Biochemist: The target is a DUF4136 domain-containing protein from Flavobacteriaceae, possibly just one domain of it.

Target sequence: MKTLKSIFALVSLICLVSCSSSKQTTVLDDDYKLTTVEYQAEDNSIEDLLNSYSDKSKFKKGQSLKESTFIQERERIAKLIRENKDPNFSIDQVSFEVDTTSTKNKFSVTAVVKE

Starting nanobody: EVQLQASGGGLVQAGGSLRLSCAASGRTSSIYVMAWFRQAPGKEREFVTAINLRVGLLSYTDSVKGRFTISRDNAKNTVYLEMNSLKPEDTAVYYCATSTRSKIKVFIKEEDFDYWGQGTQVTVSS

Structure prediction before any mutation:
């Protein structure tokens, strides 16, 4: 009964292939913690202003990625610029970039002010 | 409910530049994130860049950082992808997509997006 032995060998091979495909590790967003916040602006006087008030940032080292922090920081930056440099400054001129590639389970933020 | 029209693709030499546009229509007030994905021949569709319209958060895949810029037209429901220093490996069909879900994410994946455009071909010759 050579055909029965061949069927058993094929079944064993298929089983091995099937068992190998399920082992992806899922990384949750809550596992990522903030390291640093940097400020960039095309206008050096605005960049200096942002850096001089960086201790007032709504971001805290070690925090998770939270939408509310981005909203609050964007509002803080816009208010700071309106009060000190440009009363007509639009909040839409503030954006953020997040980098997750430098350190596993960490992220950094760059706040970018455009003209 | 949301329709997306991607445009601006073409043939360009390596080192060249292109600008893609994605115009949204329909129920655009519900759009939370707009993104670009790309699919090269024989490969899975991959994330390129996104803008979270509520918070102003920009995200880029590593291979395009410093070369590609996502932006939006404040007066229109349109996002742009400015592509500079193009390489042959950037050759792909580029798709724009939108998400109406409000959760901010570290990893932006294809399944996070509800509406998709038809795509526009970008070909970078060596």
């Amino acid at each position: 009964m050579k055909t029965l032995k061949s069927i058993f060998a094929l079944v064993s091979l298929i089983c091995l292939v099937s068992c190998s495909s399920s082992k992806q590790t899922t990384v949750l967003d809550d596992d990522y913690k903030l390291t640093t916040v940097e400020y960039q602006a095309e206008d050096n006087s605005i960049e200096d202003l942002l850096n001089s008030y960086s201790d007032k940032s709504k971001f805290k080292k070690g925090q998770s990625l939270k939408e509310s922090t981005f909203i609050q920081e964007r509002e803080r930056i816009a208010k700071l610029i309106r009060e000190n440099k440009d009363p007509n400054f639009s909040i839409d001129q503030v954006s953020f970039e997040v980098d997750t590639t430098s350190t596993k389970n960490k992220f950094s933020v760059t706040a970018v002010v455009k003209e | 409910e949301v329709q997306l029209q991607a445009s601006g693709g073409g043939l360009v030499q390596a080192g060249g530049s292109l600008r893609l546009s994605c115009a949204a229509s329909g129920r655009t007030s519900s759009i939370y994130v707009m993104a670009w994905f790309r699919q090269a021949p024989g490969k899975e569709r991959e994330f390129v860049t996104a803008i979270n319209l509520r918070v102003g958060l920009l995200s880029y895949t590593d291979s395009v950082k410093g070369r590609f810029t996502i932006s939006r037209d404040n007066a229109k429901n349109t996002v742009y992808l400015e592509m500079n220093s193009l390489k042959p490996e950037d050759t792909a069909v580029y798709y724009c997509a939108t998400s109406t879900r409000s959760k901010i994410k570290v990893f932006i994946k294809e399944e996070d997006f509800d509406y998709w455009g038809q795509g526009t071909q970008v070909t970078v010759s060596s």

Where is the site?

Structural biologist: It spans the target's helical E67, F70, I71 and R74, its strand from V94 to D99, and nearby loops. The nanobody's CDR2 pairs with that strand and leans on the helix, while CDR3 reaches the helix and loops. Numbering is sequential along each chain, not by antibody convention. All structures and binding effects here are computed, not measured.

Biochemist: What does V55N/L58Y do in the nanobody's CDR2?

Structural biologist: It is expected to hurt. V55 rests on target E67, F70 and I71, while L58 contacts S95 and E97 and pairs backbones with F96. The design has no reliable pose, and neither mutation can be blamed separately.

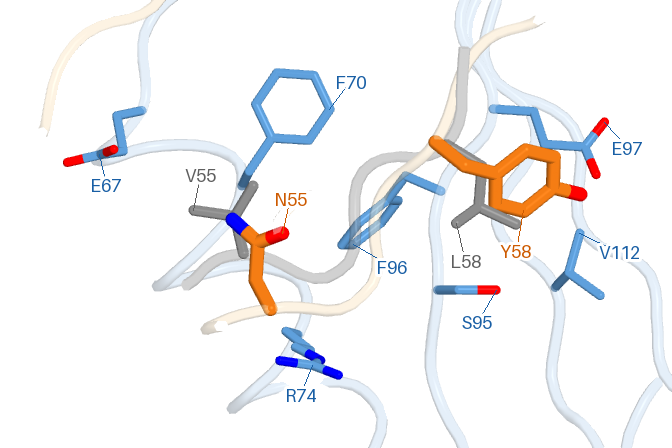
V55N/L58Y laid onto the earlier pose near target E67, F70 and S95 to E97, with old side chains gray, new ones orange and target residues blue. Here and below, any dashes link polar atoms that lie close in one sampled model; only those that persist from model to model count as bonds in the text.

Biochemist: And L57K, in the same loop?

Structural biologist: Little change is expected. Leucine lies against target F70, F96, E97 and V98, a largely hydrophobic patch. With lysine the nanobody docks differently, and the new side chain only grazes E67. The starting sequence remains the template.

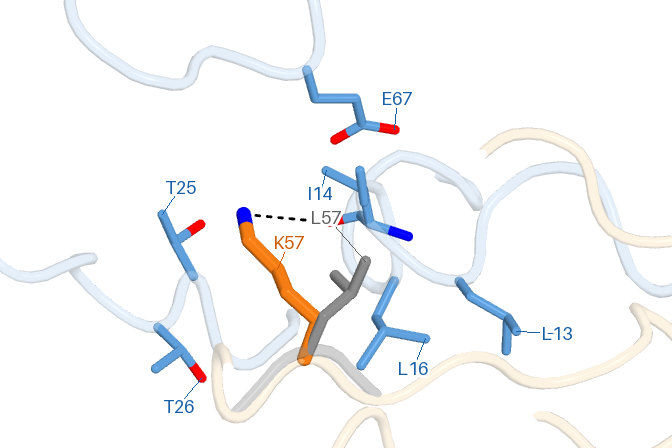
L57K with the old binder laid onto the new pose, near target L13, I14, L16, T25, T26 and E67.

Biochemist: What about K105M/V106A in CDR3?

Structural biologist: That pair is expected to help, and it becomes the template. K105 only brushes target D29 and L65, whereas methionine settles against L65, E67 and F70, replacing the nanobody's I104 there. Alanine gives up valine's backbone hydrogen bond to target D29 and its packing against D29, Y32 and T100. An uncharged, flexible chain may suit L65 and F70, but either mutation could supply the gain.

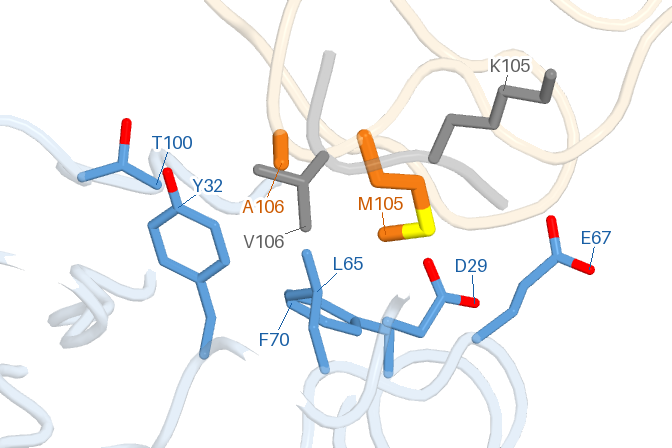
K105M/V106A with target D29, Y32, L65, E67, F70 and T100.

Biochemist: Further along CDR3, how does K109N fare?

Structural biologist: Predicted binding stays about level, so the template stands. Lysine skims target Q24 to T26, and asparagine finds no lasting partner. The nanobody's L57 and M105 also lose some packing, at no evident cost.

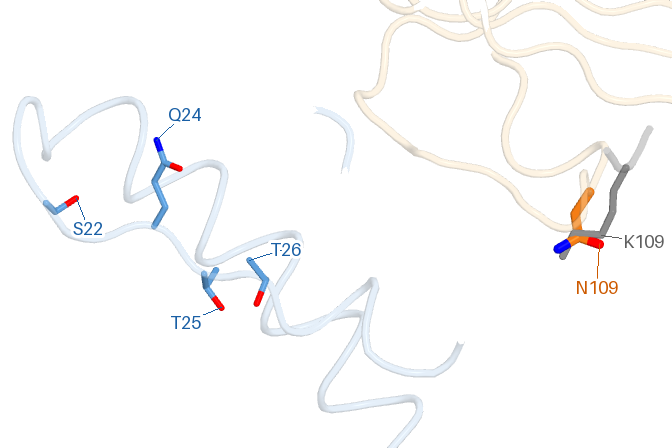
K109N with target S22, Q24, T25 and T26.

Biochemist: What happens with L57I?

Structural biologist: It is expected to make little difference and is not kept. Isoleucine, similarly hydrophobic, retains target F70 and V98 but loses F96 and E97. The nanobody's L58 gains a backbone hydrogen bond to V98 while M105 loses its packing, so the changes may offset each other.

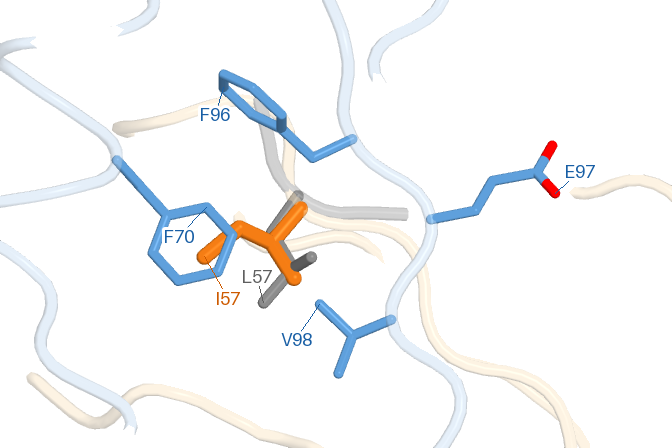
L57I with target F70, F96, E97 and V98.

Biochemist: And E111T in CDR3?

Structural biologist: The prediction is essentially neutral, leaving the template unchanged. The pose shifts, but neither glutamate nor threonine holds a steady contact with the target.

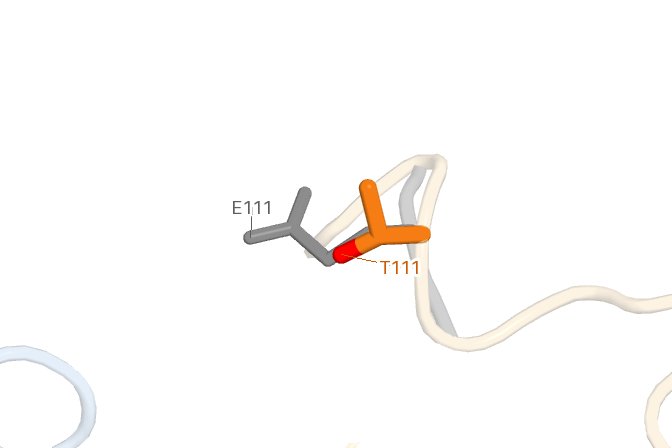
E111T with the old binder laid onto the new pose and no target residue close enough to draw.

Biochemist: What does M105K/A106G do?

Structural biologist: This design is expected to hurt. Methionine's contacts with target L65, E67 and F70 give way to a lysine that just reaches L28 in a shifted pose, and glycine loses alanine's light touch on L65 and T100. Lost hydrophobic packing or a floppier loop could be responsible.

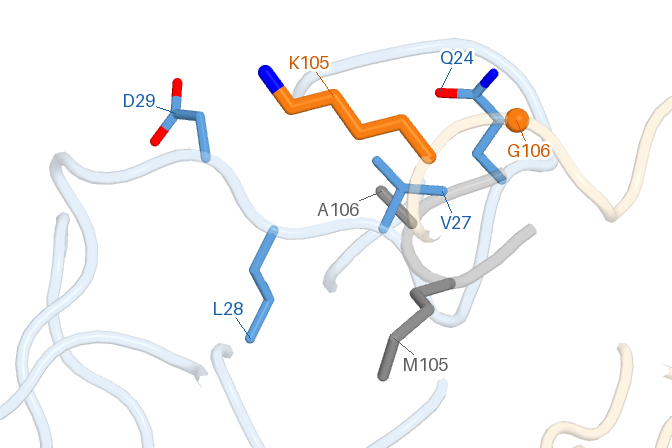
M105K/A106G with the old binder laid onto the new pose, near target Q24, V27, L28 and D29.

Biochemist: How about L57S?

Structural biologist: It is expected to hurt badly, and no dependable pose emerges. Small, polar serine probably cannot cover target F70, F96 and V98 as leucine does. Isoleucine and lysine, both tolerated, offer more hydrocarbon, though lysine's pose is different.

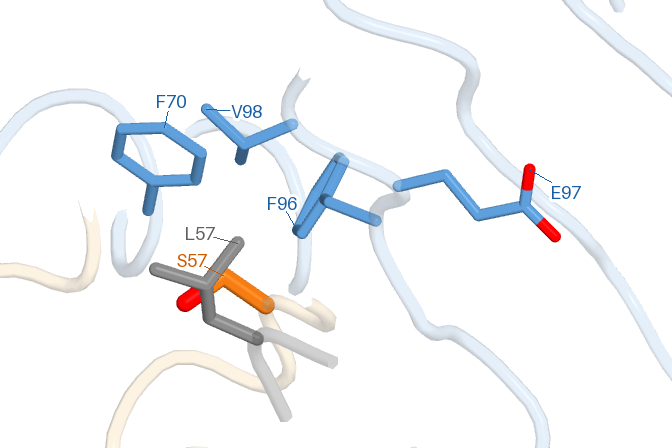
L57S with target F70, F96, E97 and V98.

Biochemist: And N52G, earlier in CDR2?

Structural biologist: That is also expected to hurt a great deal. Asparagine only grazes target E67, yet the glycine design cannot be placed reliably. The contacts don't explain this; perhaps N52 supports the loop's shape.

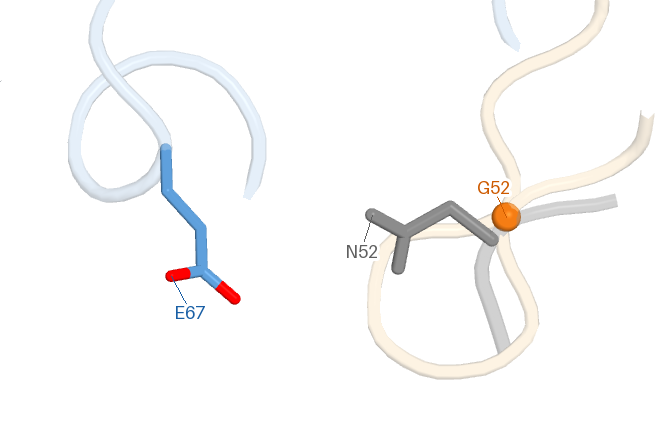
N52G with target E67.

Biochemist: What comes of G56I in CDR2?

Structural biologist: It is expected to hurt. Isoleucine keeps glycine's backbone hydrogen bond with target F96 and adds packing against R74 and S95, while the neighbouring L57 loses target E97. A branched hydrophobic group may be a poor match for that polar spot.

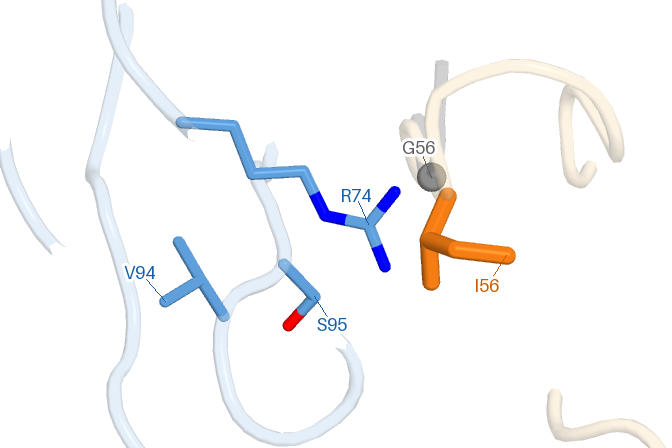
G56I with target R74, V94 and S95.

Biochemist: And G56N?

Structural biologist: Asparagine is expected to help, and it joins the template. It too keeps the F96 bond and contacts target R74 and S95, but it also hydrogen-bonds to V94's backbone. Isoleucine's side chain cannot do that, which may explain the difference. As the pose shifts, the nanobody's L58 gains a backbone bond to target V98 and its framework D62 bonds to T101, while V55, L58 and M105 shed some packing.

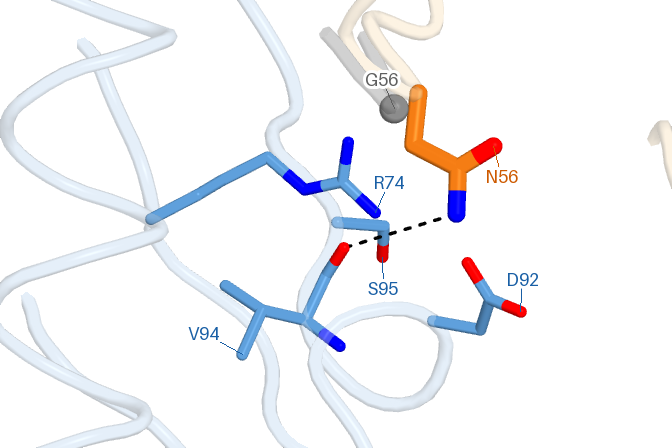
G56N with target R74, D92, V94 and S95.

Biochemist: What about R54F, also in CDR2?

Structural biologist: The swap is expected to hurt. Arginine forms a salt bridge with target E67. Phenylalanine lies against E67 and I71, but that packing apparently cannot replace the charge pairing.

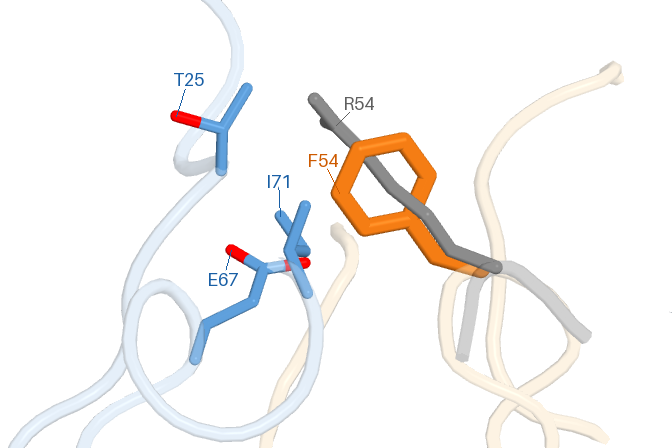
R54F with target T25, E67 and I71.

Biochemist: How does L58I fare?

Structural biologist: It is expected to help and is carried into the template. The backbone bonds with target F96 and V98 persist, and packing against E97 disappears, so the contacts offer no clear reason. Isoleucine's preference for strand conformations may steady the pairing.

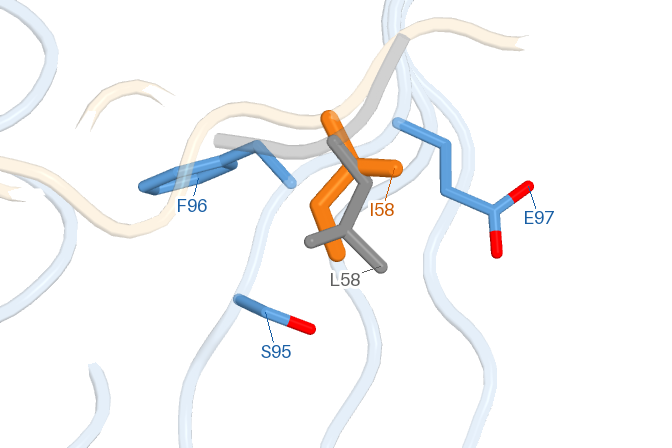
L58I with target S95, F96 and E97.

Biochemist: What does N56G do in this template?

Structural biologist: Returning to glycine is expected to hurt severely. The backbone bond with target F96 survives, but the V94 bond and the packing against R74 and S95 vanish. Elsewhere, the nanobody's V55 regains target E67 and I104 loses F70. This supports a role for the asparagine side chain itself.

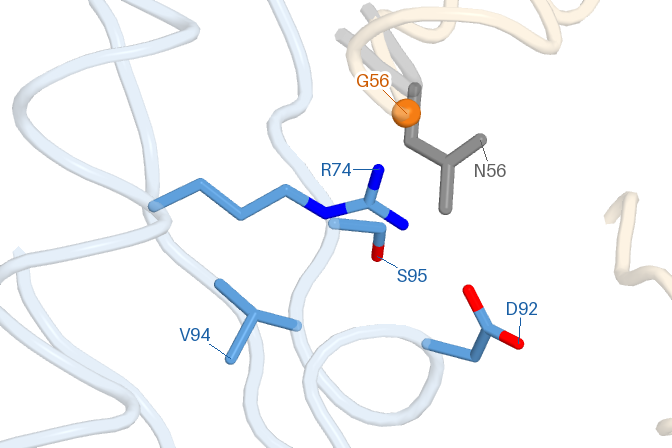
N56G with target R74, D92, V94 and S95.

Biochemist: And V55Q?

Structural biologist: It is expected to hurt greatly. Valine sits against target F70 and I71. Glutamine keeps I71 and hydrogen-bonds to E67 and, through its backbone, R74, but leaves F70. The nanobody's N56 also loses target R74 and V94, and L57 loses V98. The longer polar chain seems to gain its bonds at its neighbours' expense.

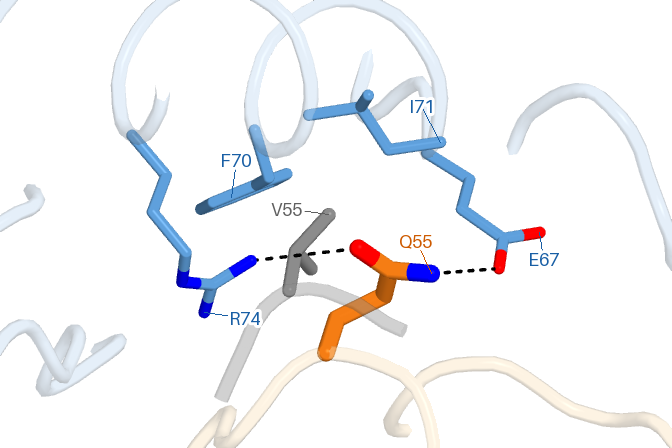
V55Q with target E67, F70, I71 and R74.

Biochemist: Which design comes out best overall?

Structural biologist: The one carrying G56N/L58I/K105M/V106A. It is predicted to bind far better than the start, with moderate confidence in the modelled interface.

Final sequence: EVQLQASGGGLVQAGGSLRLSCAASGRTSSIYVMAWFRQAPGKEREFVTAINLRVNLISYTDSVKGRFTISRDNAKNTVYLEMNSLKPEDTAVYYCATSTRSKIMAFIKEEDFDYWGQGTQVTVSS

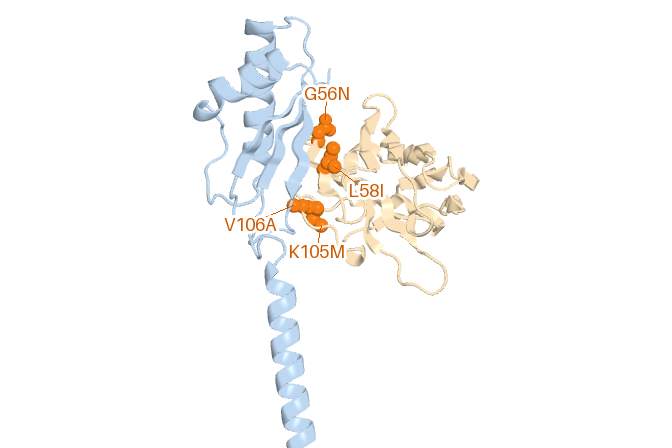
The final complex, with the target pale blue, the binder pale orange and side chains that differ from the start as orange spheres.

Biochemist: So what does this target want from a binder?

Structural biologist: The predictions favor a CDR2 whose backbone pairs with target F96 and V98, with asparagine at 56 to reach V94 and isoleucine at 58. They favor a positive charge at 54 for target E67, a compact hydrophobic residue at 55 for F70 and I71, and leucine or isoleucine at 57 for F70 and V98.

Around that core, framework Y60, D62 and K65 meet target E97, T101 and D99 respectively. CDR3 adds nonpolar packing, with I104 and A106 around target L65 and F107 against D29 and Y32. M105 and A106 are favored as a pair, while 109 and 111 tolerate the mutations tried.

The predictions argue against glycine at 52, phenylalanine at 54, glutamine at 55, glycine or isoleucine at 56, serine at 57, and the pairs V55N/L58Y and M105K/A106G.